The target is a bacterial glycerol-3-phosphate cytidylyltransferase. The site is a largely helical surface where nonpolar side chains lie among several lysines, and the binder is an 82-residue minibinder that meets it with two helices.

Target sequence: MLANETDKHWKIGYVSGSFDLFHIGHLRLLQRAKSRCDFLIAGVLTDELIFKHKGKVPVIPLNERMEIIESIKYVDKVDITTPDIIPKIEAWKKLKFDVMFTGDDHVGELYEEKILNGVGVDLIFFPYTKERSTTGIRKELAK

Starting binder: SREIDQMFDFLREAKRELGITPEMYADIAMILVAMLEAGPVTPEEARQALRDSLRIMRDNGVSPENRREFRRRFERAIRKLQ

The predicted pose of the binder on its target:
Amino acid sequence: MLANETDKHWKIGYVSGSFDLFHIGHLRLLQRAKSRCDFLIAGVLTDELIFKHKGKVPVIPLNERMEIIESIKYVDKVDITTPDIIPKIEAWKKLKFDVMFTGDDHVGELYEEKILNGVGVDLIFFPYTKERSTTGIRKELAK
Amino acid sequence: SREIDQMFDFLREAKRELGITPEMYADIAMILVAMLEAGPVTPEEARQALRDSLRIMRDNGVSPENRREFRRRFERAIRKLQ
Repeated sequence: MLANETDKHWKIGYVSGSFDLFHIGHLRLLQRAKSRCDFLIAGVLTDELIFKHKGKVPVIPLNERMEIIESIKYVDKVDITTPDIIPKIEAWKKLKFDVMFTGDDHVGELYEEKILNGVGVDLIFFPYTKERSTTGIRKELAK
Repeated sequence: SREIDQMFDFLREAKRELGITPEMYADIAMILVAMLEAGPVTPEEARQALRDSLRIMRDNGVSPENRREFRRRFERAIRKLQ
């Protein structure tokens, strides 16, 4: 979506993530997302959903991850992303966001993208950066 | 996959033309995904998915004319998966 990626602004934006071991990469993602919308909702994944997707339990428990994200000035609302067959669609049904932002190379399962597009949600992927990652922090601590 | 793409093309067109709201679209889309992920689509699975989809449309006020057109397009789309 090269032609429109810098010009468009939405009313309600959504970004989901584990937000474990919060670092500057998380902050810049939230900052970029907020610059593109009036109201930014951050979906924080439950420990169970993170384990299902990544095979690892998060270092920081859900309640603490939520509190940290809630304190970030770019985030207008925090929501819990619970385990479900199609978690992002359930989030959309509840929150009715207009755009989803991600730092990953894709939003999720192929059909999640098709469903979100079909209900009118734009999907915006931010390019990867050389910034810190939770995986990188875990590796440093294990040395 | 090609089957998922074909069924979503059908559903997107139906939403545009037959009075299907975004919420109905999401619910019907989940029915179609469940049907497609169960393996090769059998006639019974297709009939059940159609019944469930039509019930959603009826319960949300979609006209009988548009529900009949949905059925016709659905059946056509299913035949193309063969």

All structures and binding effects here are computed, and none is measured in an experiment.

Every target residue discussed is numbered 85 or above, and all lower numbers belong to the binder. On binder helix 1, I4, D5 and F8 gather around target K114. Helix 2 runs from P22 and E23, beside target W92, past I115 to V33 and E37, which rest on target Y111. Each mutant is compared with the parent sequence, meaning the best design so far.

The first mutant, A26->M with M30->I, ranks lower than the parent sequence. A26 only grazes target I89, W92, I115 and V119, whereas methionine packs against all four. Residue 30 trades contact with I86 for I89, and Y25 gains a hydrogen bond to the K114 backbone. These added contacts do not explain the decline.

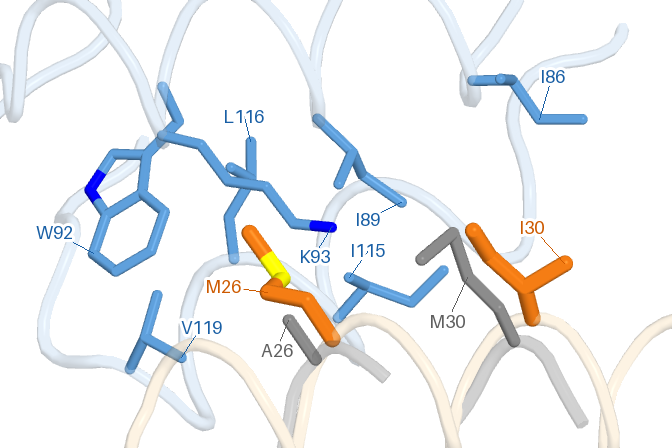
A26->M and M30->I near target I86, I89, W92, I115 and V119, with old side chains gray, new ones orange and target residues blue. Throughout, dashed lines are the polar contacts of just the one model drawn; the description keeps to bonds found in a majority of the models.

D5->Y with M30->R is predicted to be very harmful, and the mutant cannot be placed reliably on the target. Tyrosine cannot keep the salt bridge from D5 to target K114, and arginine brings positive charge near K93 where methionine packed on I86. Either could be responsible.

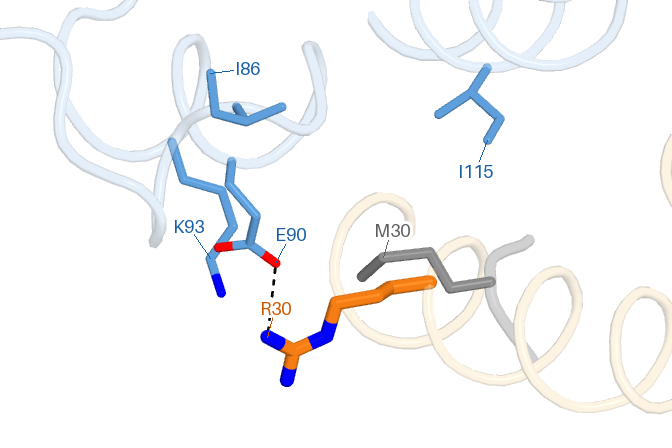
M30->R with target I86, E90, K93 and I115.

Combining F8->Y and D27->V gives a far worse rank, again with an uncertain binding position. In the parent sequence, F8 lies against target K114 and I115, and D27 pairs with K93. The replacements add a hydroxyl to a greasy contact and remove a complementary charge, both plausible costs.

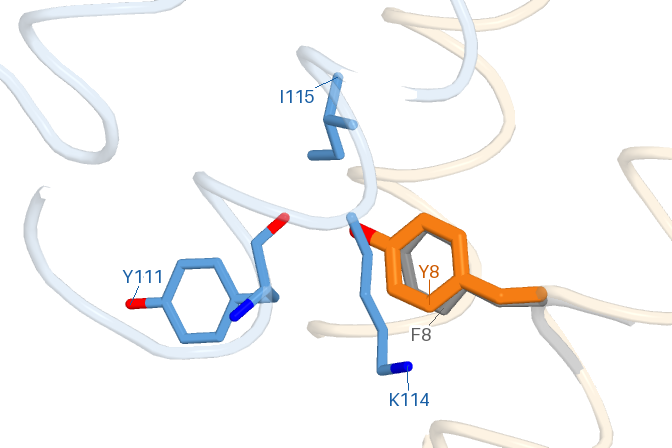
F8->Y, laid onto the parent's pose, beside target Y111, K114 and I115.

P22->D plus A26->K is predicted to diminish binding sharply, and no dependable complex emerges. P22 packs on target W92 and V119, and A26 faces the same nonpolar patch. Charged groups are costly to strip of water, so this patch probably suits them poorly.

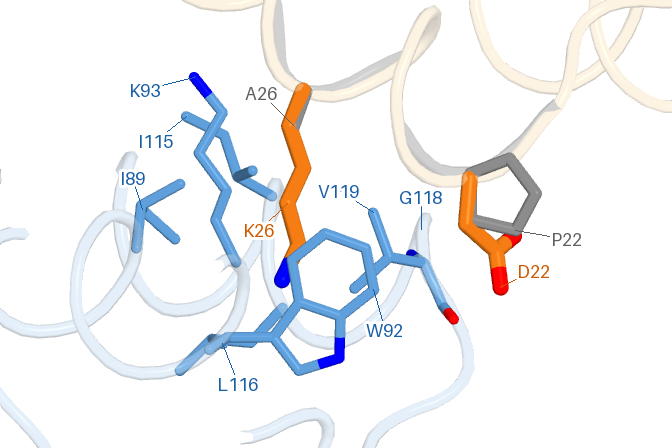
P22->D and A26->K, laid onto the parent's pose, near target I89, W92, I115 and V119.

The mutant carrying S1->G and D27->G is inferior by the score, and its placement is unclear. S1, in a loop, only brushes target L110. The replacement at 27 looks more consequential, since it removes the salt bridge to K93 and puts a flexible residue in a helix, but it is not tested alone.

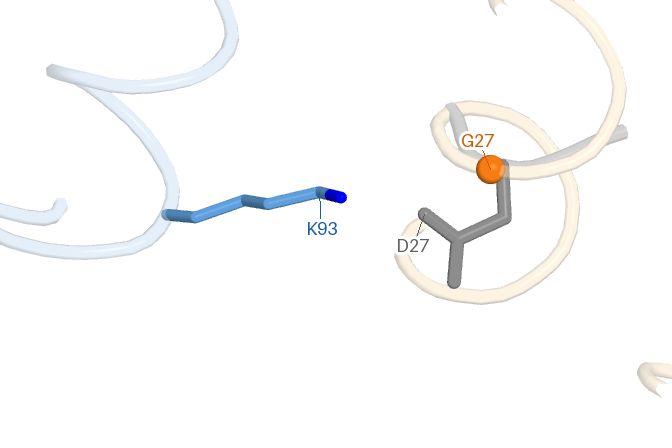
D27->G opposite target K93.

With K15->I and M30->V, the design ranks much lower and has no trustworthy modelled arrangement. K15, on helix 1, has little contact beyond a light touch on target G118. Valine may fail to reach I86 as M30 does, and both new residues branch close to the backbone, which can be awkward in a helix.

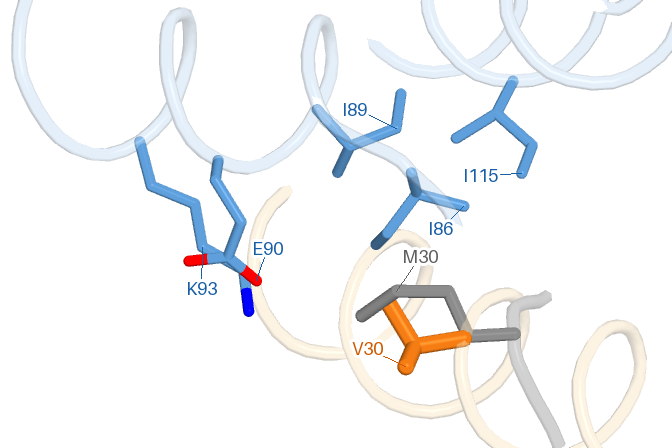
M30->V among target I86, I89, E90, K93 and I115.

K15->E together with Y25->W is predicted to be harmful. The glutamate finds no steady partner, while tryptophan covers the same target residues as tyrosine: I115, G118 and V119. Elsewhere, M30 picks up I115 and I4 loses K114. The larger ring gains no new partner and may nudge the binder out of position.

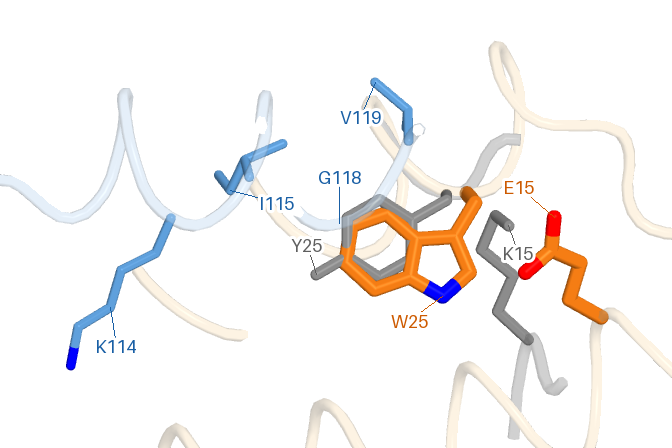
Y25->W and K15->E with target K114, I115, G118 and V119.

Replacing two residues as F8->D and E23->Y leaves the design far inferior by the score, with no settled position on the target. Aspartate puts a charge where a ring packed on target K114 and I115. E23 rested on W92 and formed a salt bridge with K96, which tyrosine cannot supply.

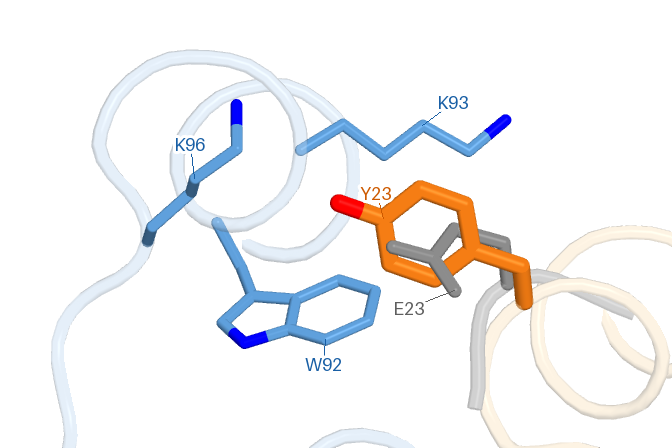
E23->Y beside target W92, K93 and K96.

The single replacement Y25->F is predicted to boost binding. Phenylalanine keeps the packing on target I115, G118 and V119, and differs only in lacking the hydroxyl. Glycine has no side chain, so G118 leaves room for a ring, and a wholly nonpolar one probably suits the flanking isoleucine and valine better. This mutant becomes the parent sequence.

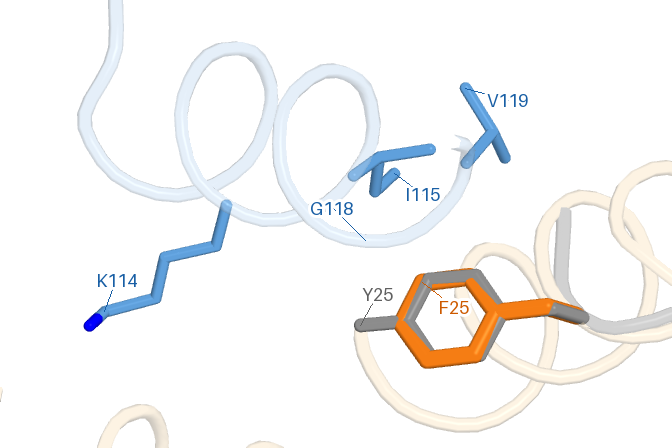
Y25->F against target K114, I115, G118 and V119.

M30->E with V33->A ranks worse than this new parent. M30, now packing on target I86 and I89, gives way to a glutamate that keeps I86 and forms a salt bridge with K93, but also approaches the like-charged E90. Alanine still touches Y111, and I4 and F8 gain contact with that ring. The exchange is mixed, and neither replacement can be blamed from this mutant alone.

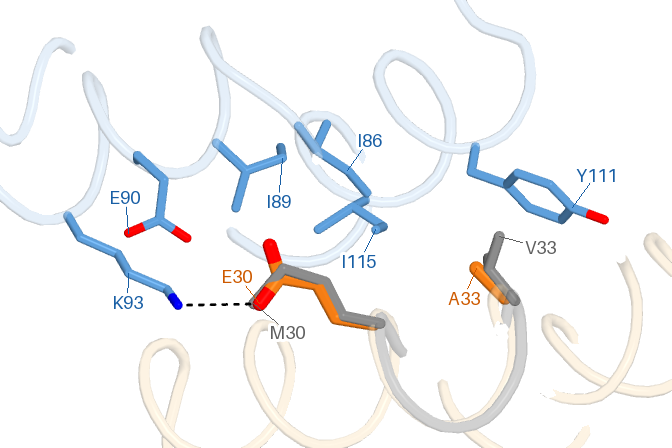
M30->E and V33->A near target I86, I89, E90, K93 and Y111.

On its own, V33->A is also predicted to be harmful. Residue 33 stays on target Y111 and E37 gains packing there, but alanine offers less nonpolar surface than valine. That loss may account for the previous result without the glutamate being at fault.

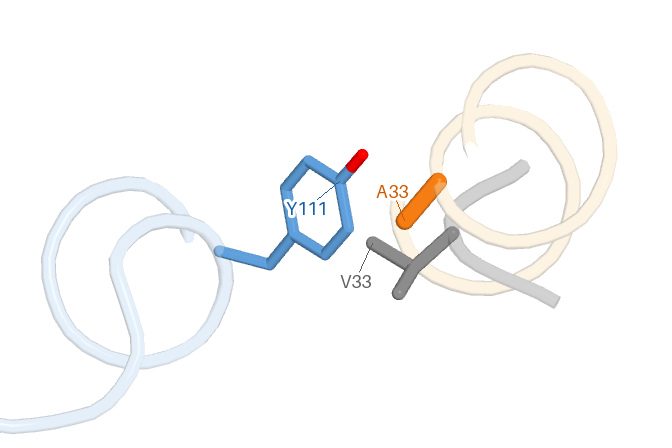
V33->A beside target Y111.

A26->F ranks far below the parent sequence. The ring packs on target I89, W92 and K93, and F8 gains Y111, but P22 and E23 both lose their hold on W92. A bulky residue here seems to displace its neighbors. The earlier mutants with methionine or lysine at 26 are consistent with a space that suits a small side chain.

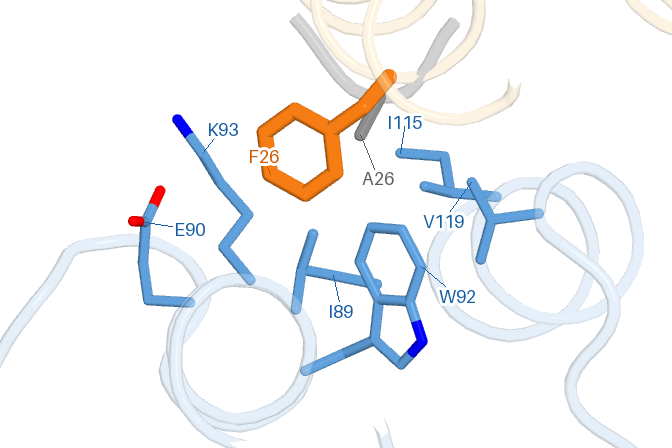
A26->F among target I89, W92, K93, I115 and V119.

Pairing A29->G with V33->A is superior by the score. A29 packed on target I115, which glycine hardly reaches, and A33 remains on Y111. On helix 1, I4 gains L110 and F8 gains Y111. Since V33->A alone ranks lower on the same parent, the glycine makes the difference, at least in this pairing. Trimming both positions may let the binder settle differently against the target helix. Both replacements enter the parent sequence.

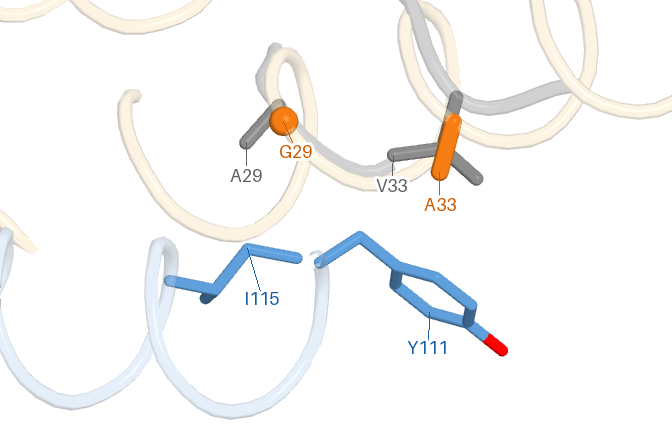
A29->G and V33->A facing target Y111 and I115.

D5->L with F25->L is predicted to diminish binding greatly, and the modelled placement becomes unreliable. The first replacement gives up the salt bridge to target K114. The second swaps the flat ring over I115, G118 and V119 for a smaller, branched group, so staying hydrophobic may not be enough there.

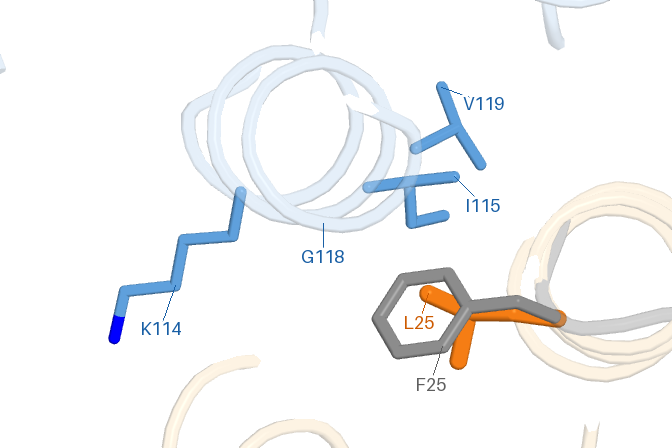
F25->L with target K114, I115, G118 and V119.

A much worse rank follows from I4->L and M30->D. Residue 4 shifts from target L110 to Y111 and K114, while F8 loses Y111. Aspartate gives up the methionine's packing on I86 and I89 and sits near the negative E90, with no salt bridge to compensate. Both ends of the exchange could contribute.

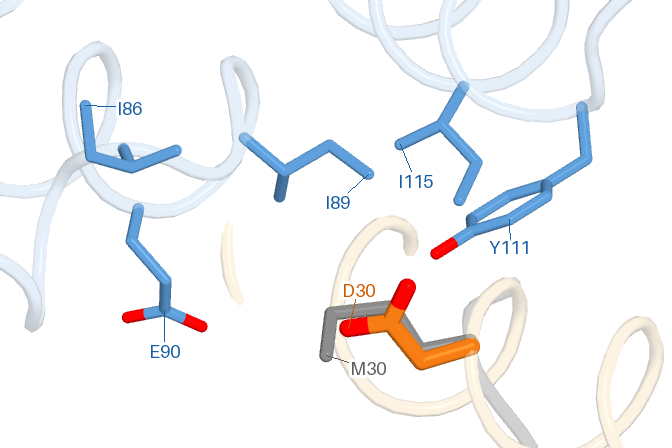
M30->D near target I86, I89, E90, Y111 and I115.

M30->E combined with E37->R is predicted to be helpful. One methylene longer than aspartate, glutamate keeps the packing on target I86 and I89 and reaches K93 for a salt bridge, although E90 remains close. E37 scarcely met Y111 in the parent, whereas arginine packs on it and hydrogen bonds to it. I4 also gains Y111, and A26 settles on W92. The credit cannot be divided between the replacements, and both are carried forward.

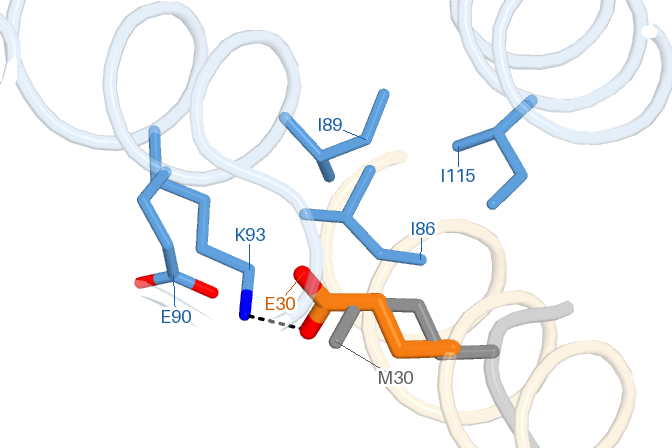
M30->E with target I86, I89, E90, K93 and I115.

The mutant with F8->V and F25->L is markedly inferior by the score and lacks a credible modelled complex. F8 spans target Y111, K114 and I115, and F25 covers I115, G118 and V119. Shrinking both probably removes much of the packing around I115.

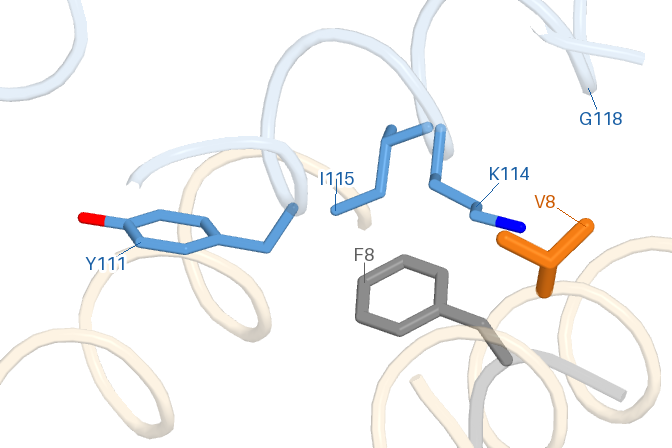
F8->V near target Y111, K114, I115 and G118.

F8->M alone is predicted to be very harmful. Methionine keeps target K114 and I115 but loses Y111, and a renewed contact between E23 and W92 does not make up for it. This isolates position 8 and suggests that a flexible hydrophobic chain is a poor substitute for the phenyl ring.

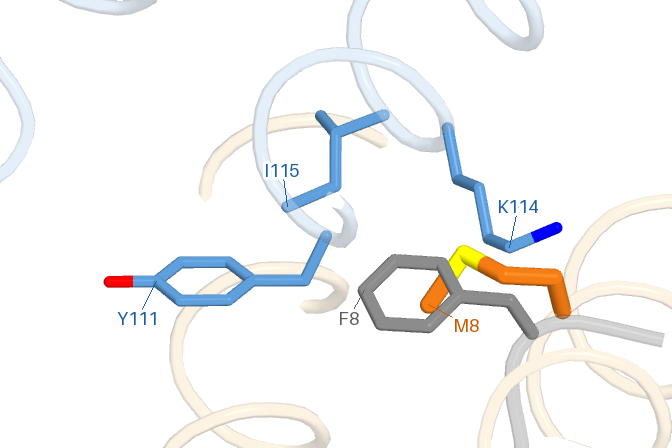
F8->M beside target Y111, K114 and I115.

P22->I with E30->N ranks far lower. Isoleucine retains the proline's partners, target W92 and V119. Asparagine escapes the repulsion from E90, but gives up the K93 salt bridge and the firm packing on I86 and I89. E23 also loses its bridge to K96, and F25 loses V119, so the disturbance extends beyond the replaced residues.

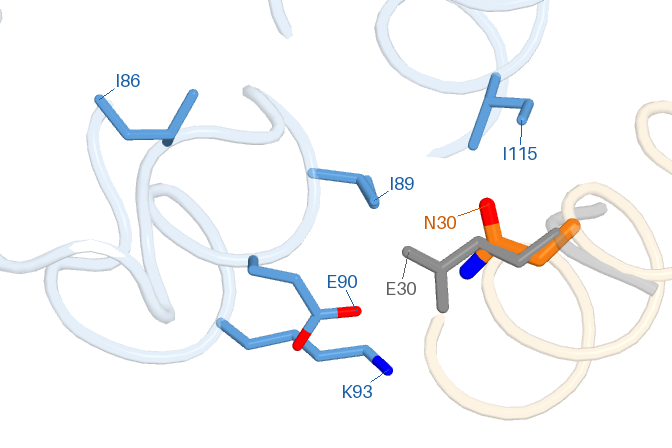
E30->N among target I86, I89, E90, K93 and I115.

The best design carries Y25->F, A29->G, M30->E, V33->A and E37->R. It ranks far higher than the start, and its interface is predicted with confidence, although binder E30 and R12 remain near like charges on target E90 and K114, respectively.

Final binder: SREIDQMFDFLREAKRELGITPEMFADIGEILAAMLRAGPVTPEEARQALRDSLRIMRDNGVSPENRREFRRRFERAIRKLQ

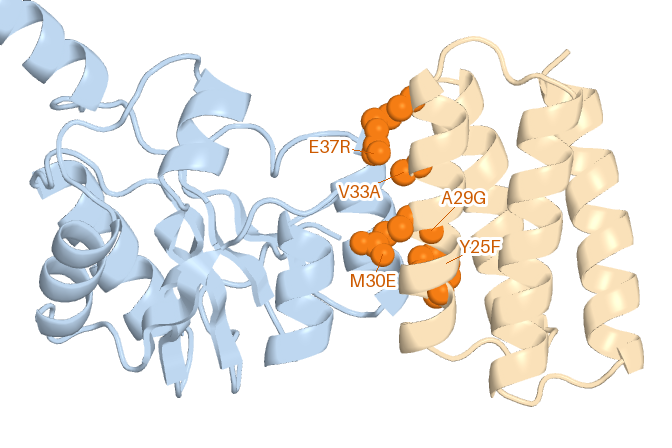
The whole final complex, with the target pale blue, the binder pale orange and side chains that differ from the start as orange spheres.

The predictions favor a binder that lays phenylalanines at positions 8 and 25 around target I115, one reaching Y111 and K114 and the other covering G118 and V119. I4 and P22 extend this nonpolar contact to L110 and W92. Between them, small residues are preferred: alanine at 26, and glycine at 29 paired with alanine at 33. Around the edge, the favored design sets D5 against target K114, E23 against K96, and D27 and E30 against K93, with R37 on Y111. The support for these polar residues comes only from paired replacements.

The predictions disfavor bulk at 26, methionine in place of the ring at 8, and shrinking 33 by itself. Less certainly, they argue against giving up the ring at 25, placing charge on the W92 patch, removing the acidic partners of the target's lysines, or using a side chain at 30 too short to pack on I86 and I89.